# Reshaping a minibinder against a thiamine-binding protein domain

The target is a thiamine-binding protein domain-containing protein from Campylobacterales.

Target sequence: MSLSVLVEFAMFPTSPDGRDGAGVSGGVSKIIDMIDKSGVPYKLTPMGTVFECGSMKDALGVIEKAYECLDDCERVYSSLKFDIRKDKSNRLTSKIASVEKTLGREVKH

Starting binder sequence: ESPEDRRVRRRLRRLGASPRDIDEFLEEKAPEAYMYVEFIEEVMLASEGKAEAIREFRQFAAAVRRSQPALARLIRALIRRLQ

Predicted structure:
């Protein structure tokens, strides 16, 4: 059984950290850099970051690494949403490809 | 104005932010703006009194001061309303 765990989340410090000039944007940039380097499919949105993993363990691991980027901060705020579907994969990339394939076939008729 | 910005405006007006402060915040195009608003709402709803809310808002205004100055101004105006 395959699993698709789509996570919409944001995480940012709500207190000044000890690194002046980093602030919220510095902390958020570290997290985005970590997600990019992890290789999970992800997308930046006005609501936060959306990423996809093949298991809850992997999804929670990404979230834990995100917090590690900010573990020197007194207070961190985060919001998390999960959309979990069995027998799905590649939803972040396949949604666009599937729509294009469907439109191409239907329009050509 | 996008539907997302309209929602942010409505939420911030409910918190007592002025139309001018909201305009300046929206023009700033802050990354993850909706989550910043969600945190402000959490402070107002879940704090154990004005003193805690003011302390948390002072911290957040300091944390965003350099990267989101309009947000910092909006937060400081909320502090003034609480005092």
């Amino acid at each position: 059984m395959s699993l698709s765990v789509l996570v919409e989340f944001a995480m940012f410090p709500t207190s000044p950290d000890g690194r002046d000039g980093a602030g919220v944007s510095g902390g958020v940039s570290k997290i985005i850099d970590m997600i990019d380097k992890s290789g999970v499919p992800y997308k930046l949105t006005p609501m936060g970051t959306v990423f996809e993993c093949g298991s809850m363990k992997d999804a929670l691991g990404v979230i834990e690494k995100a917090y590690e980027c900010l573990d020197d901060c007194e207070r961190v705020y985060s919001s998390l949403k999960f959309d979990i579907r069995k027998d799905k994969s590649n939803r972040l990339t396949s949604k666009i490809a599937s729509v294009e394939k469907t439109l191409g076939r239907e329009v050509k008729h | 104005e996008s539907p997302e910005d309209r929602r942010v405006r409505r939420r911030l007006r409910r918190l007592g932010a002025s139309p001018r402060d909201i305009d300046e915040f929206l023009e700033e195009k802050a990354p993850e703006a909706y989550m910043y608003v969600e945190f402000i709402e959490e402070v107002m709803l879940a704090s154990e009194g004005k003193a805690e809310a003011i302390r948390e808002f002072r911290q957040f205004a300091a944390a965003v001061r350099r990267s989101q100055p309009a947000l910092a101004r909006l937060i400081r105006a909320l502090i003034r309303r609480l005092q």

Every structure and every statement about binding here comes from computer prediction, not from measurement.

## 1. Phe60Met/Ser67Glu

In the starting binder, our first baseline, Phe60 of helix 4 rests on the target's Phe12 and Thr14 and shares a backbone hydrogen bond with Thr14. The binder's loop residue Ser67 only grazes the target's Ser25. Would Phe60Met/Ser67Glu hurt the binder's grip?

Yes, predicted binding weakens, and we keep the baseline. No reliable bound structure emerges. Losing an aromatic ring beside the target's Phe12 is a plausible cause, but the two swaps cannot be separated.

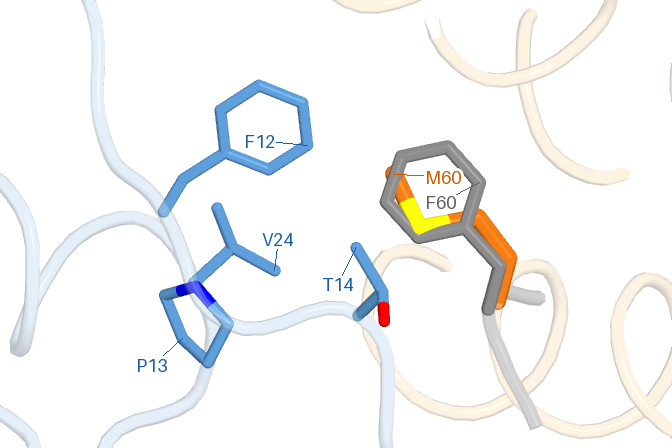
Phe60Met near the target's Phe12, Thr14 and Val24, with the old side chain gray, the new one orange and target residues blue. Throughout, dashed lines are the polar contacts of just the one model drawn; the description keeps to bonds found in a majority of the models.

## 2. Ser67Tyr

Here a large ring replaces the serine that brushes the target's Ser25. True or false: Ser67Tyr would cost the binder some binding.

False; predicted binding is retained but no better, so the baseline stays. Tyr67 lies against the target's Ser25, to which the binder's Gln68 now hydrogen-bonds. Added contact at this edge apparently counts for little.

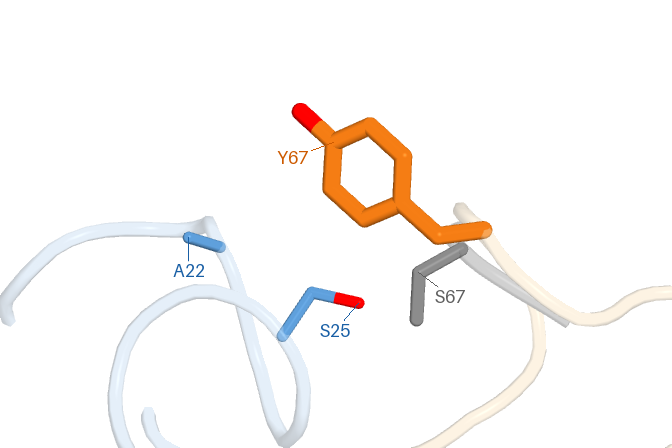
Ser67Tyr beside the target's Ala22 and Ser25.

## 3. Phe39Leu/Phe60Gln/Ala62Ile/Ser67Tyr

Phe39, in the binder's helix 3, touches the target's Phe12, Thr14, Arg75 and Tyr77. Phe60 shares the first two partners, Ala62 meets the target's Pro16, and Ser67 skims its Ser25. Tighter or looser after all four swaps?

Looser, by prediction, and the mutant is dropped. Its position on the target is uncertain. Ser67Tyr was harmless alone, so suspicion falls on the others, particularly the removal of both rings from around the target's Phe12.

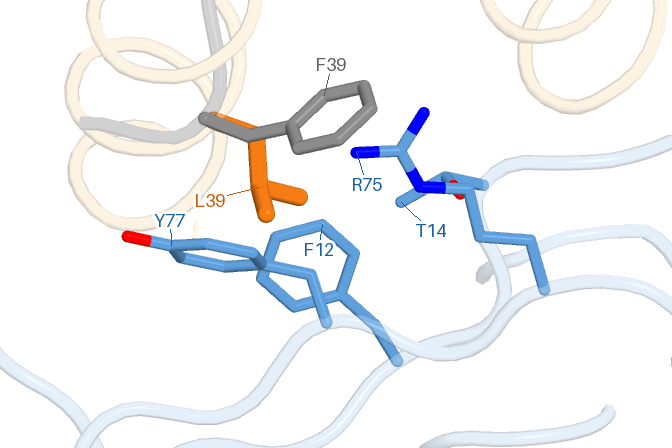
Phe39Leu, laid onto the baseline's pose, with the target's Phe12, Thr14, Arg75 and Tyr77.

## 4. Met35Phe/Glu38Ala/Phe39Leu/Gln59Arg

The binder's Met35 sits on the target's Ala10 and Phe12, Glu38 hydrogen-bonds to its Tyr77 and Ser79, and Phe39 covers its Phe12 and Tyr77. The binder's Gln59 touches the target's Pro16 and hydrogen-bonds to its Glu74. Would these four swaps loosen the hold?

Yes, weaker binding is expected, so the baseline stands. The complex cannot be modelled with confidence. Crowding at 35, lost hydrogen bonds at 38 and a missing ring at 39 could each contribute.

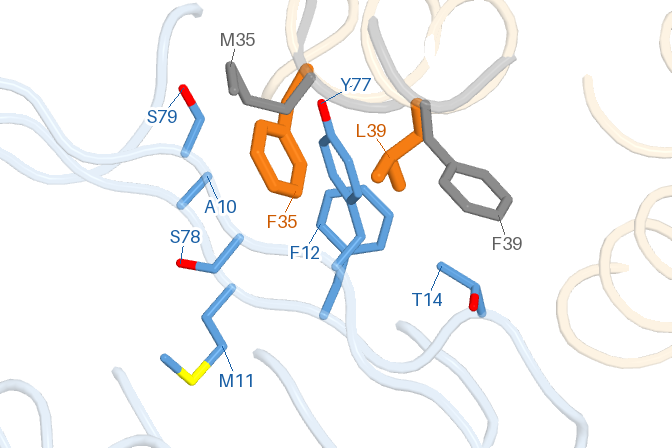
Met35Phe and Phe39Leu, laid onto the baseline's pose, near the target's Ala10, Phe12, Tyr77 and Ser79.

## 5. Val64Ala

The binder's Val64, in helix 4, presses against the target's Val24. True or false: trimming it to alanine would cost binding.

False; predicted binding improves, and Val64Ala enters the baseline. Ala64 hardly reaches the target's Val24, but the binder's Phe60 now does, and its Glu32 gains a hydrogen bond to the backbone of the target's Met11. The smaller side chain may let its neighbours settle closer, and alanine also suits a helix better than valine does.

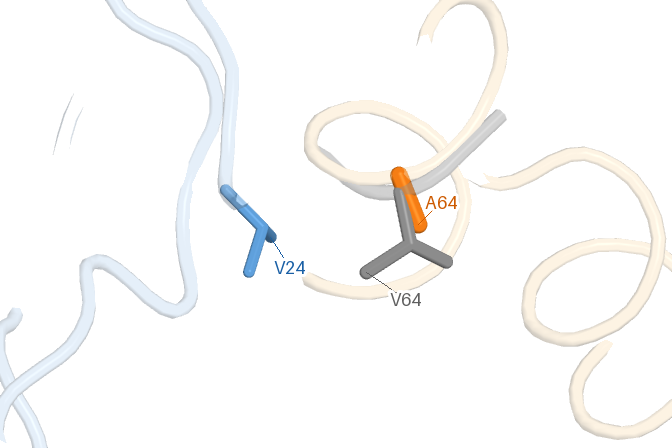
Val64Ala beside the target's Val24.

## 6. Glu32Tyr

Besides that bond to the target's Met11, the binder's loop residue Glu32 lies against the target's Ala10, Val28 and Gly48. Tighter or looser with tyrosine here?

Neither, really, in the prediction, and the baseline is unchanged. Tyr32 covers the same patch but hydrogen-bonds to the target's Thr49 instead, while the binder's Met35 picks up the target's Ser79. Trading one hydrogen bond for another seems to come out even.

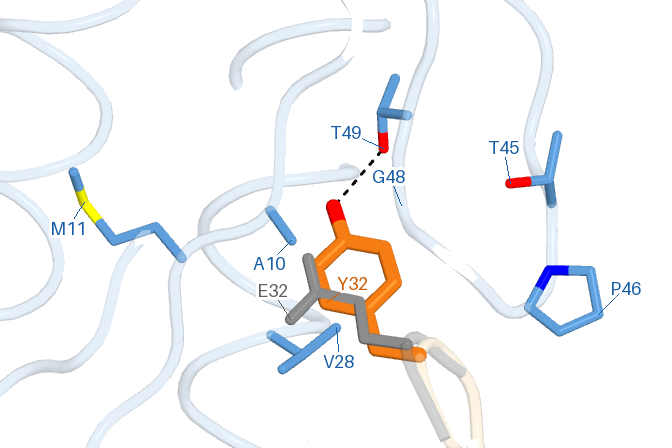
Glu32Tyr among the target's Ala10, Met11, Val28, Gly48 and Thr49.

## 7. Gln59Arg

Gln59, in the binder's helix 4, leans on the target's Pro16 and hydrogen-bonds to its Glu74. Would arginine hurt the grip?

No, modelled binding holds steady, and we stay with glutamine. Arg59 forms a salt bridge with the target's Glu74 and touches its Ser15 and Pro16, while the binder's Glu56 settles against the target's Arg75. The new charge pair may gain little because charged groups must give up water to meet.

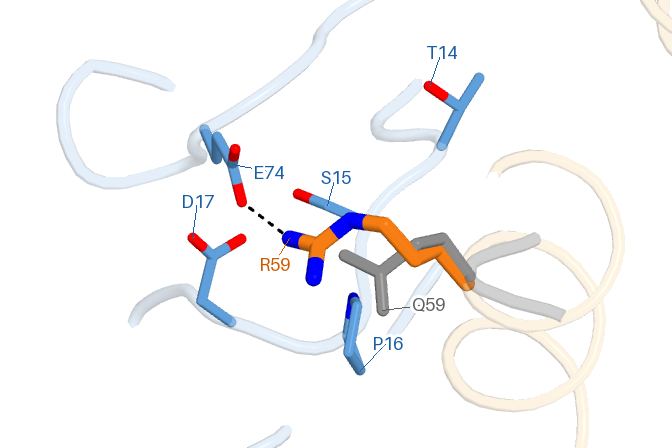
Gln59Arg with the target's Ser15, Pro16 and Glu74.

## 8. Met35Ala

In the current baseline, Met35 of helix 3 contacts the target's Ala10 and Met47. True or false: cutting it back to alanine would sacrifice binding.

False; the prediction is a gain, and Met35Ala is carried forward. Ala35 only lightly touches the target's Ala10, Phe12, Pro46, Met47 and Tyr77, and the binder's Gln68 now reaches the target's Val24. With so many neighbours close by, methionine was probably too bulky for the helix to seat well.

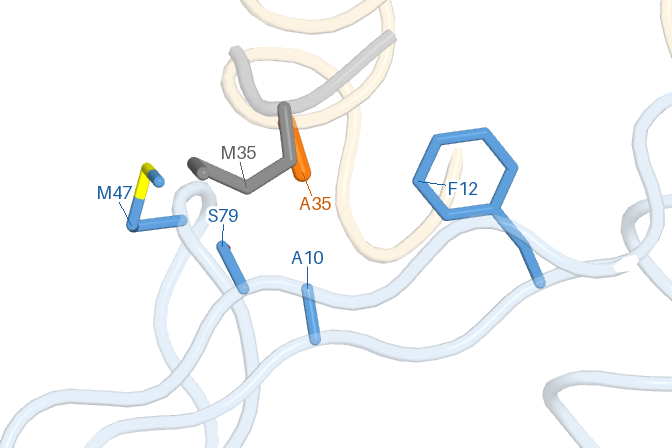
Met35Ala facing the target's Ala10, Phe12 and Met47.

## 9. Phe39Ala

One helical turn along, the binder's Phe39 lies across the target's Phe12, Thr14 and Tyr77. Tighter or looser after the same cut to alanine?

Much looser, the prediction says, so Phe39 stays. Ala39 still meets the target's Phe12 and Tyr77 but misses Thr14. The binder's Glu38 gains a hydrogen bond to the target's Tyr77, yet its Pro31, Glu32 and Gln68 lose their links to the target's Val28, Met11 and Ser25, respectively. The ring likely fills space between two target aromatics and steadies the whole interface.

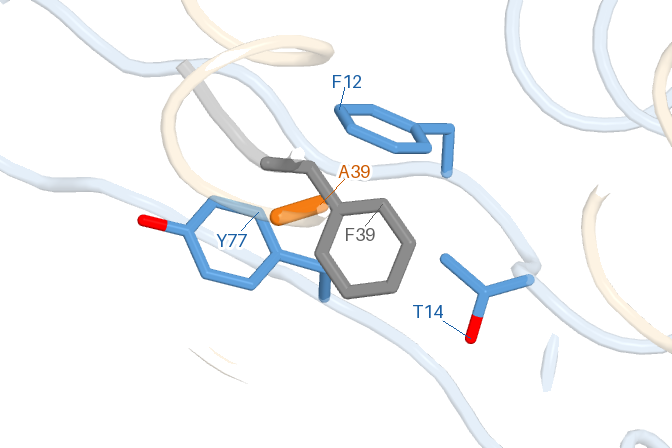
Phe39Ala with the target's Phe12, Thr14 and Tyr77.

## 10. Glu32Leu/Phe39Met

The binder's Glu32 touches the target's Ala10, Val28 and Gly48 and bonds to its Met11, while Phe39 spans the target's Phe12, Thr14 and Tyr77. Would leucine and methionine in their places hurt?

Yes, predicted binding falls sharply, and neither is kept. Leu32 loses the target's Ala10 and the hydrogen bond, though Met39 keeps the ring's partners. The binder's Ala35 gains a backbone bond to the target's Pro46, but its Glu38 lets go of the target's Ser79, and its Pro31 and Gln68 also lose contact. Either swap could be responsible: leucine's side chain cannot hydrogen-bond, and flexible methionine may be a poor substitute for a flat ring.

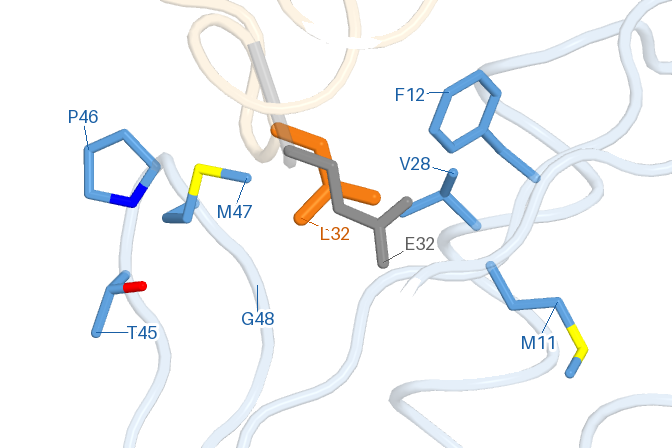
Glu32Leu near the target's Met11, Val28 and Gly48.

## 11. Glu32Tyr/Phe39Tyr/Glu56Ser/Arg66Thr

The binder's Glu32 and Phe39 start with those same contacts. Its Glu56, in helix 4, forms a salt bridge with the target's Arg75, and its loop residue Arg66 grazes the target's Gly21. True or false: these four swaps would cost binding.

False; computed binding strengthens, and all four join the baseline. Tyr32 keeps the patch around the target's Val28, adds its Ile32 and hydrogen-bonds to its Thr49. Tyr39 preserves the ring's contacts, Ser56 hydrogen-bonds to the target's Arg75, and Thr66 makes no lasting contact. The binder's Gln59 regains its bond to the target's Glu74, while its Gln68 leaves the target's Val24. No single swap can take the credit, especially as Glu32Tyr alone was neutral on an earlier baseline.

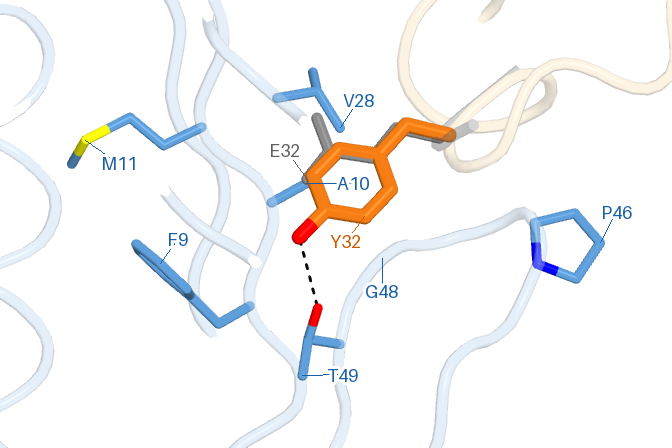
Glu32Tyr with the target's Ala10, Val28, Gly48 and Thr49.

## 12. Ala33Ser

Ala33, in the binder's helix 3, makes a backbone hydrogen bond with the target's Pro46. Tighter or looser with serine?

Neither, as modelled, so the baseline stays. Ser33 makes the same bond, which presumably asks little of the side chain.

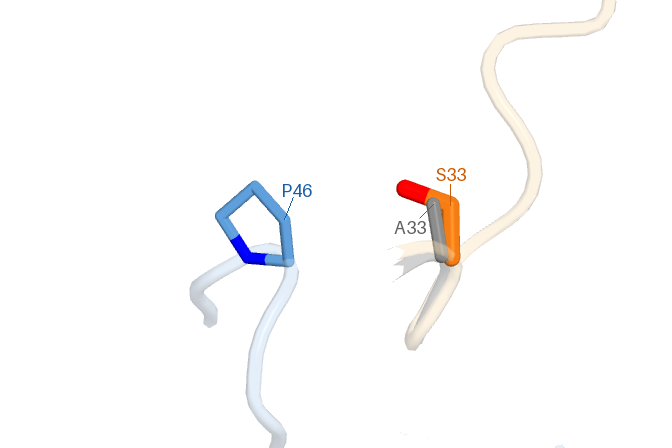
Ala33Ser beside the target's Pro46.

## 13. Lys29Arg

The binder's Lys29 sits in a loop with no persistent target contact. Would arginine weaken the hold?

No, predicted binding is about the same, and lysine remains. Arg29 keeps the charge and likewise stays clear of the target, which probably explains the indifference.

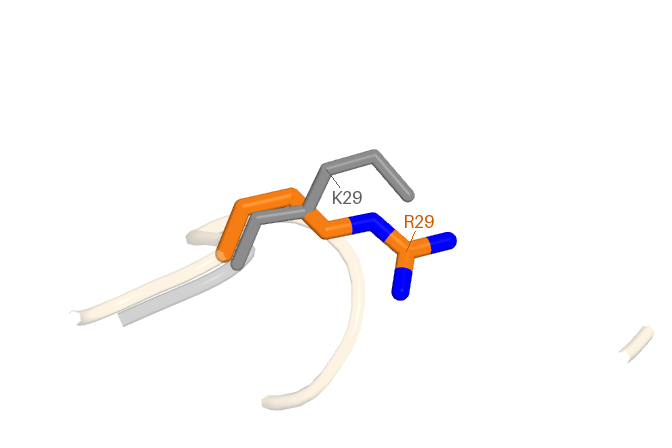
Lys29Arg, with no target residue near enough to be drawn.

## 14. Glu38Ile/Ala63Met

The binder's Glu38 hydrogen-bonds to the target's Ser79. Its Ala63, in helix 4, nestles against the target's Ser15 and shares a backbone bond with the target's Val24. True or false: two larger, greasier side chains here would cost binding.

True; the predicted loss is large, and the mutant is discarded. No dependable bound arrangement appears. Isoleucine cannot replace the side-chain hydrogen bond, and methionine may not fit where the backbones run so close, but we cannot apportion the blame.

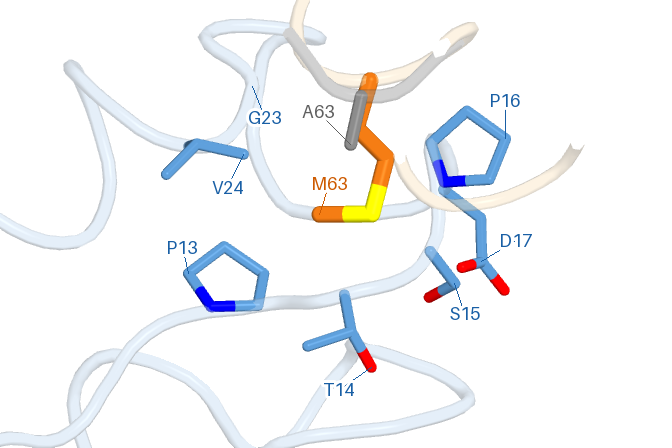
Ala63Met, laid onto the baseline's pose, near the target's Ser15, Pro16, Gly23 and Val24.

## 15. Ala33Ser/Glu38Gln

The binder's Ala33 bonds through its backbone to the target's Pro46, and Glu38 through its side chain to the target's Ser79. Tighter or looser with serine and glutamine?

Tighter, by prediction, and this becomes the baseline. Both hydrogen bonds survive, and the binder's Gln38 and Ala35 now rest on the target's Met47. Since Ala33Ser alone did nothing on the same baseline, Glu38Gln is the likely source of the gain. A neutral amide may sit more comfortably beside methionine than a charged carboxylate does.

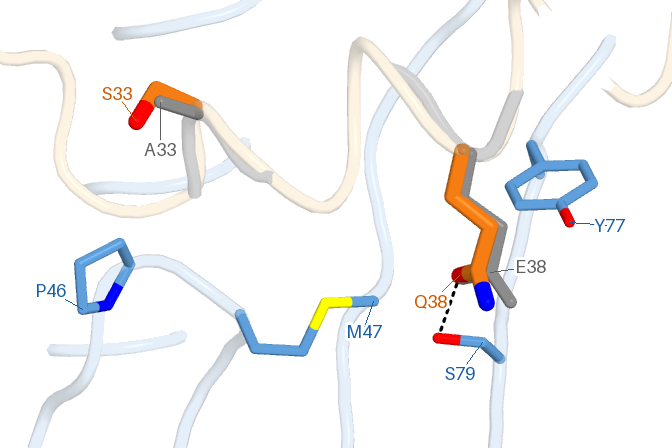
Glu38Gln and Ala33Ser with the target's Pro46, Met47, Tyr77 and Ser79.

## 16. Pro31Asp

The binder's Pro31, in the loop before helix 3, only brushes the target's Val28 and Ile32. Would aspartate hurt the grip?

Yes, predicted binding drops steeply, so proline stays. The mutant finds no trustworthy placement on the target. Such light contacts hardly explain this; proline may hold the loop in shape, or a charge may be unwelcome beside those nonpolar residues.

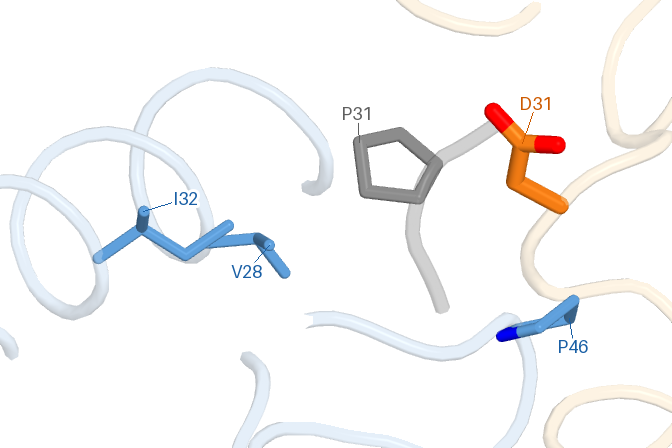
Pro31Asp, laid onto the baseline's pose, near the target's Val28, Ile32 and Pro46.

## 17. Ser33Arg/Tyr36Phe/Gln38Pro/Val43Ile

All four positions lie in the binder's helix 3. Ser33 bonds to the target's Pro46, Tyr36 covers its Phe12 and Val24, Gln38 engages its Met47 and Ser79, and Val43 has no regular partner. True or false: this mutant would give up some binding.

True; computed binding is weaker, and the baseline stands. Arg33 keeps the backbone bond and leans on the target's Pro46, Phe36 keeps its partners, and Ile43 stays out of contact. The binder's Tyr39 gains a hydrogen bond to the target's Arg75. Pro38, however, loses both partners and merely skims the target's Tyr77. Proline also disrupts helices, making it the leading suspect, though it is not tested alone.

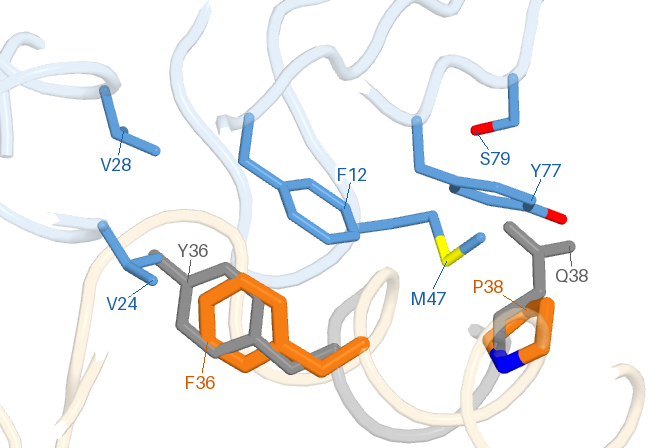
Tyr36Phe and Gln38Pro with the target's Phe12, Val24, Met47, Tyr77 and Ser79.

## 18. Ala35Leu

The binder's Ala35 now sits against the target's Met47. Tighter or looser with leucine?

Far looser, in the prediction, and alanine is kept. Leu35 contacts the target's Phe12 instead. The binder's Gln38 and Glu42 gain hydrogen bonds to the target's Tyr77, and its Tyr39 reaches the target's Arg75. But the binder's Ser33 and Tyr34 lose their backbone bonds to the target's Pro46, and its Tyr32 leaves the target's Ile32. Leucine seems to prop the start of helix 3 away from the target, in keeping with the gain from removing methionine here.

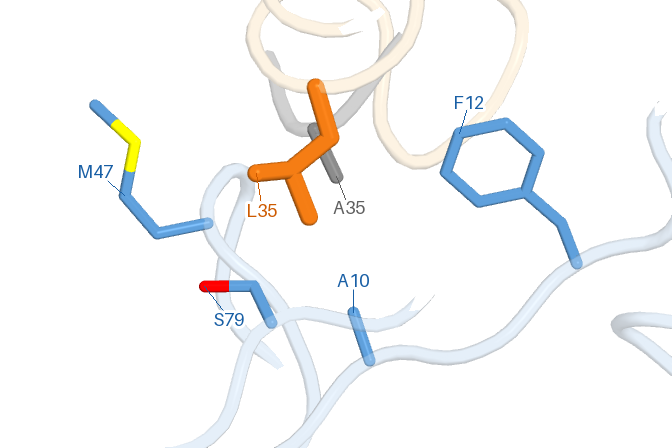
Ala35Leu among the target's Ala10, Phe12, Met47 and Ser79.

## What this target wants

The best design is mutant 15, which carries Glu32Tyr/Ala33Ser/Met35Ala/Glu38Gln/Phe39Tyr/Glu56Ser/Val64Ala/Arg66Thr. It is predicted to bind far better than the starting binder, with a confidently modelled interface.

Final binder sequence: ESPEDRRVRRRLRRLGASPRDIDEFLEEKAPYSYAYVQYIEEVMLASEGKAEAIRSFRQFAAAARTSQPALARLIRALIRRLQ

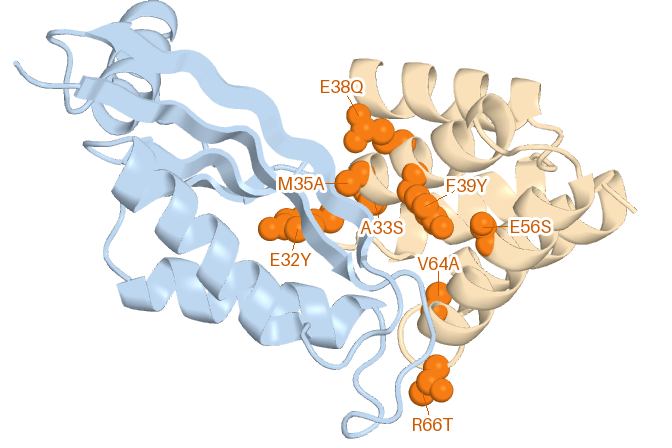
The whole final complex, with the target pale blue, the binder pale orange and side chains that differ from the start as orange spheres.

The predictions favor aromatic rings around the target's Phe12, supplied by binder positions 36, 39 and 60. The evidence is firmest at 39, where phenylalanine or tyrosine bridges the target's Phe12, Thr14 and Tyr77. They favor alanine at binder positions 35 and 64, and probably 63, apparently letting both helices lie close and bond to the backbone at the target's Pro46, Thr14 and Val24.

Around this core, the models prefer side chains that can both pack and hydrogen-bond: the binder's Gln38 for the target's Met47 and Ser79, and tyrosine or glutamate at 32 for the patch around the target's Val28. Neutral polar residues at binder positions 56 and 59 suffice for the target's Arg75 and Glu74, while the swaps tried alone at 29, 33 and 67 make little difference.

The predictions argue against bulk at binder position 35, removing the ring at 39 and replacing Pro31 with aspartate. Less certainly, because those swaps came with others, they also disfavor nonpolar residues at 38, methionine at 63 and losing the ring at 60.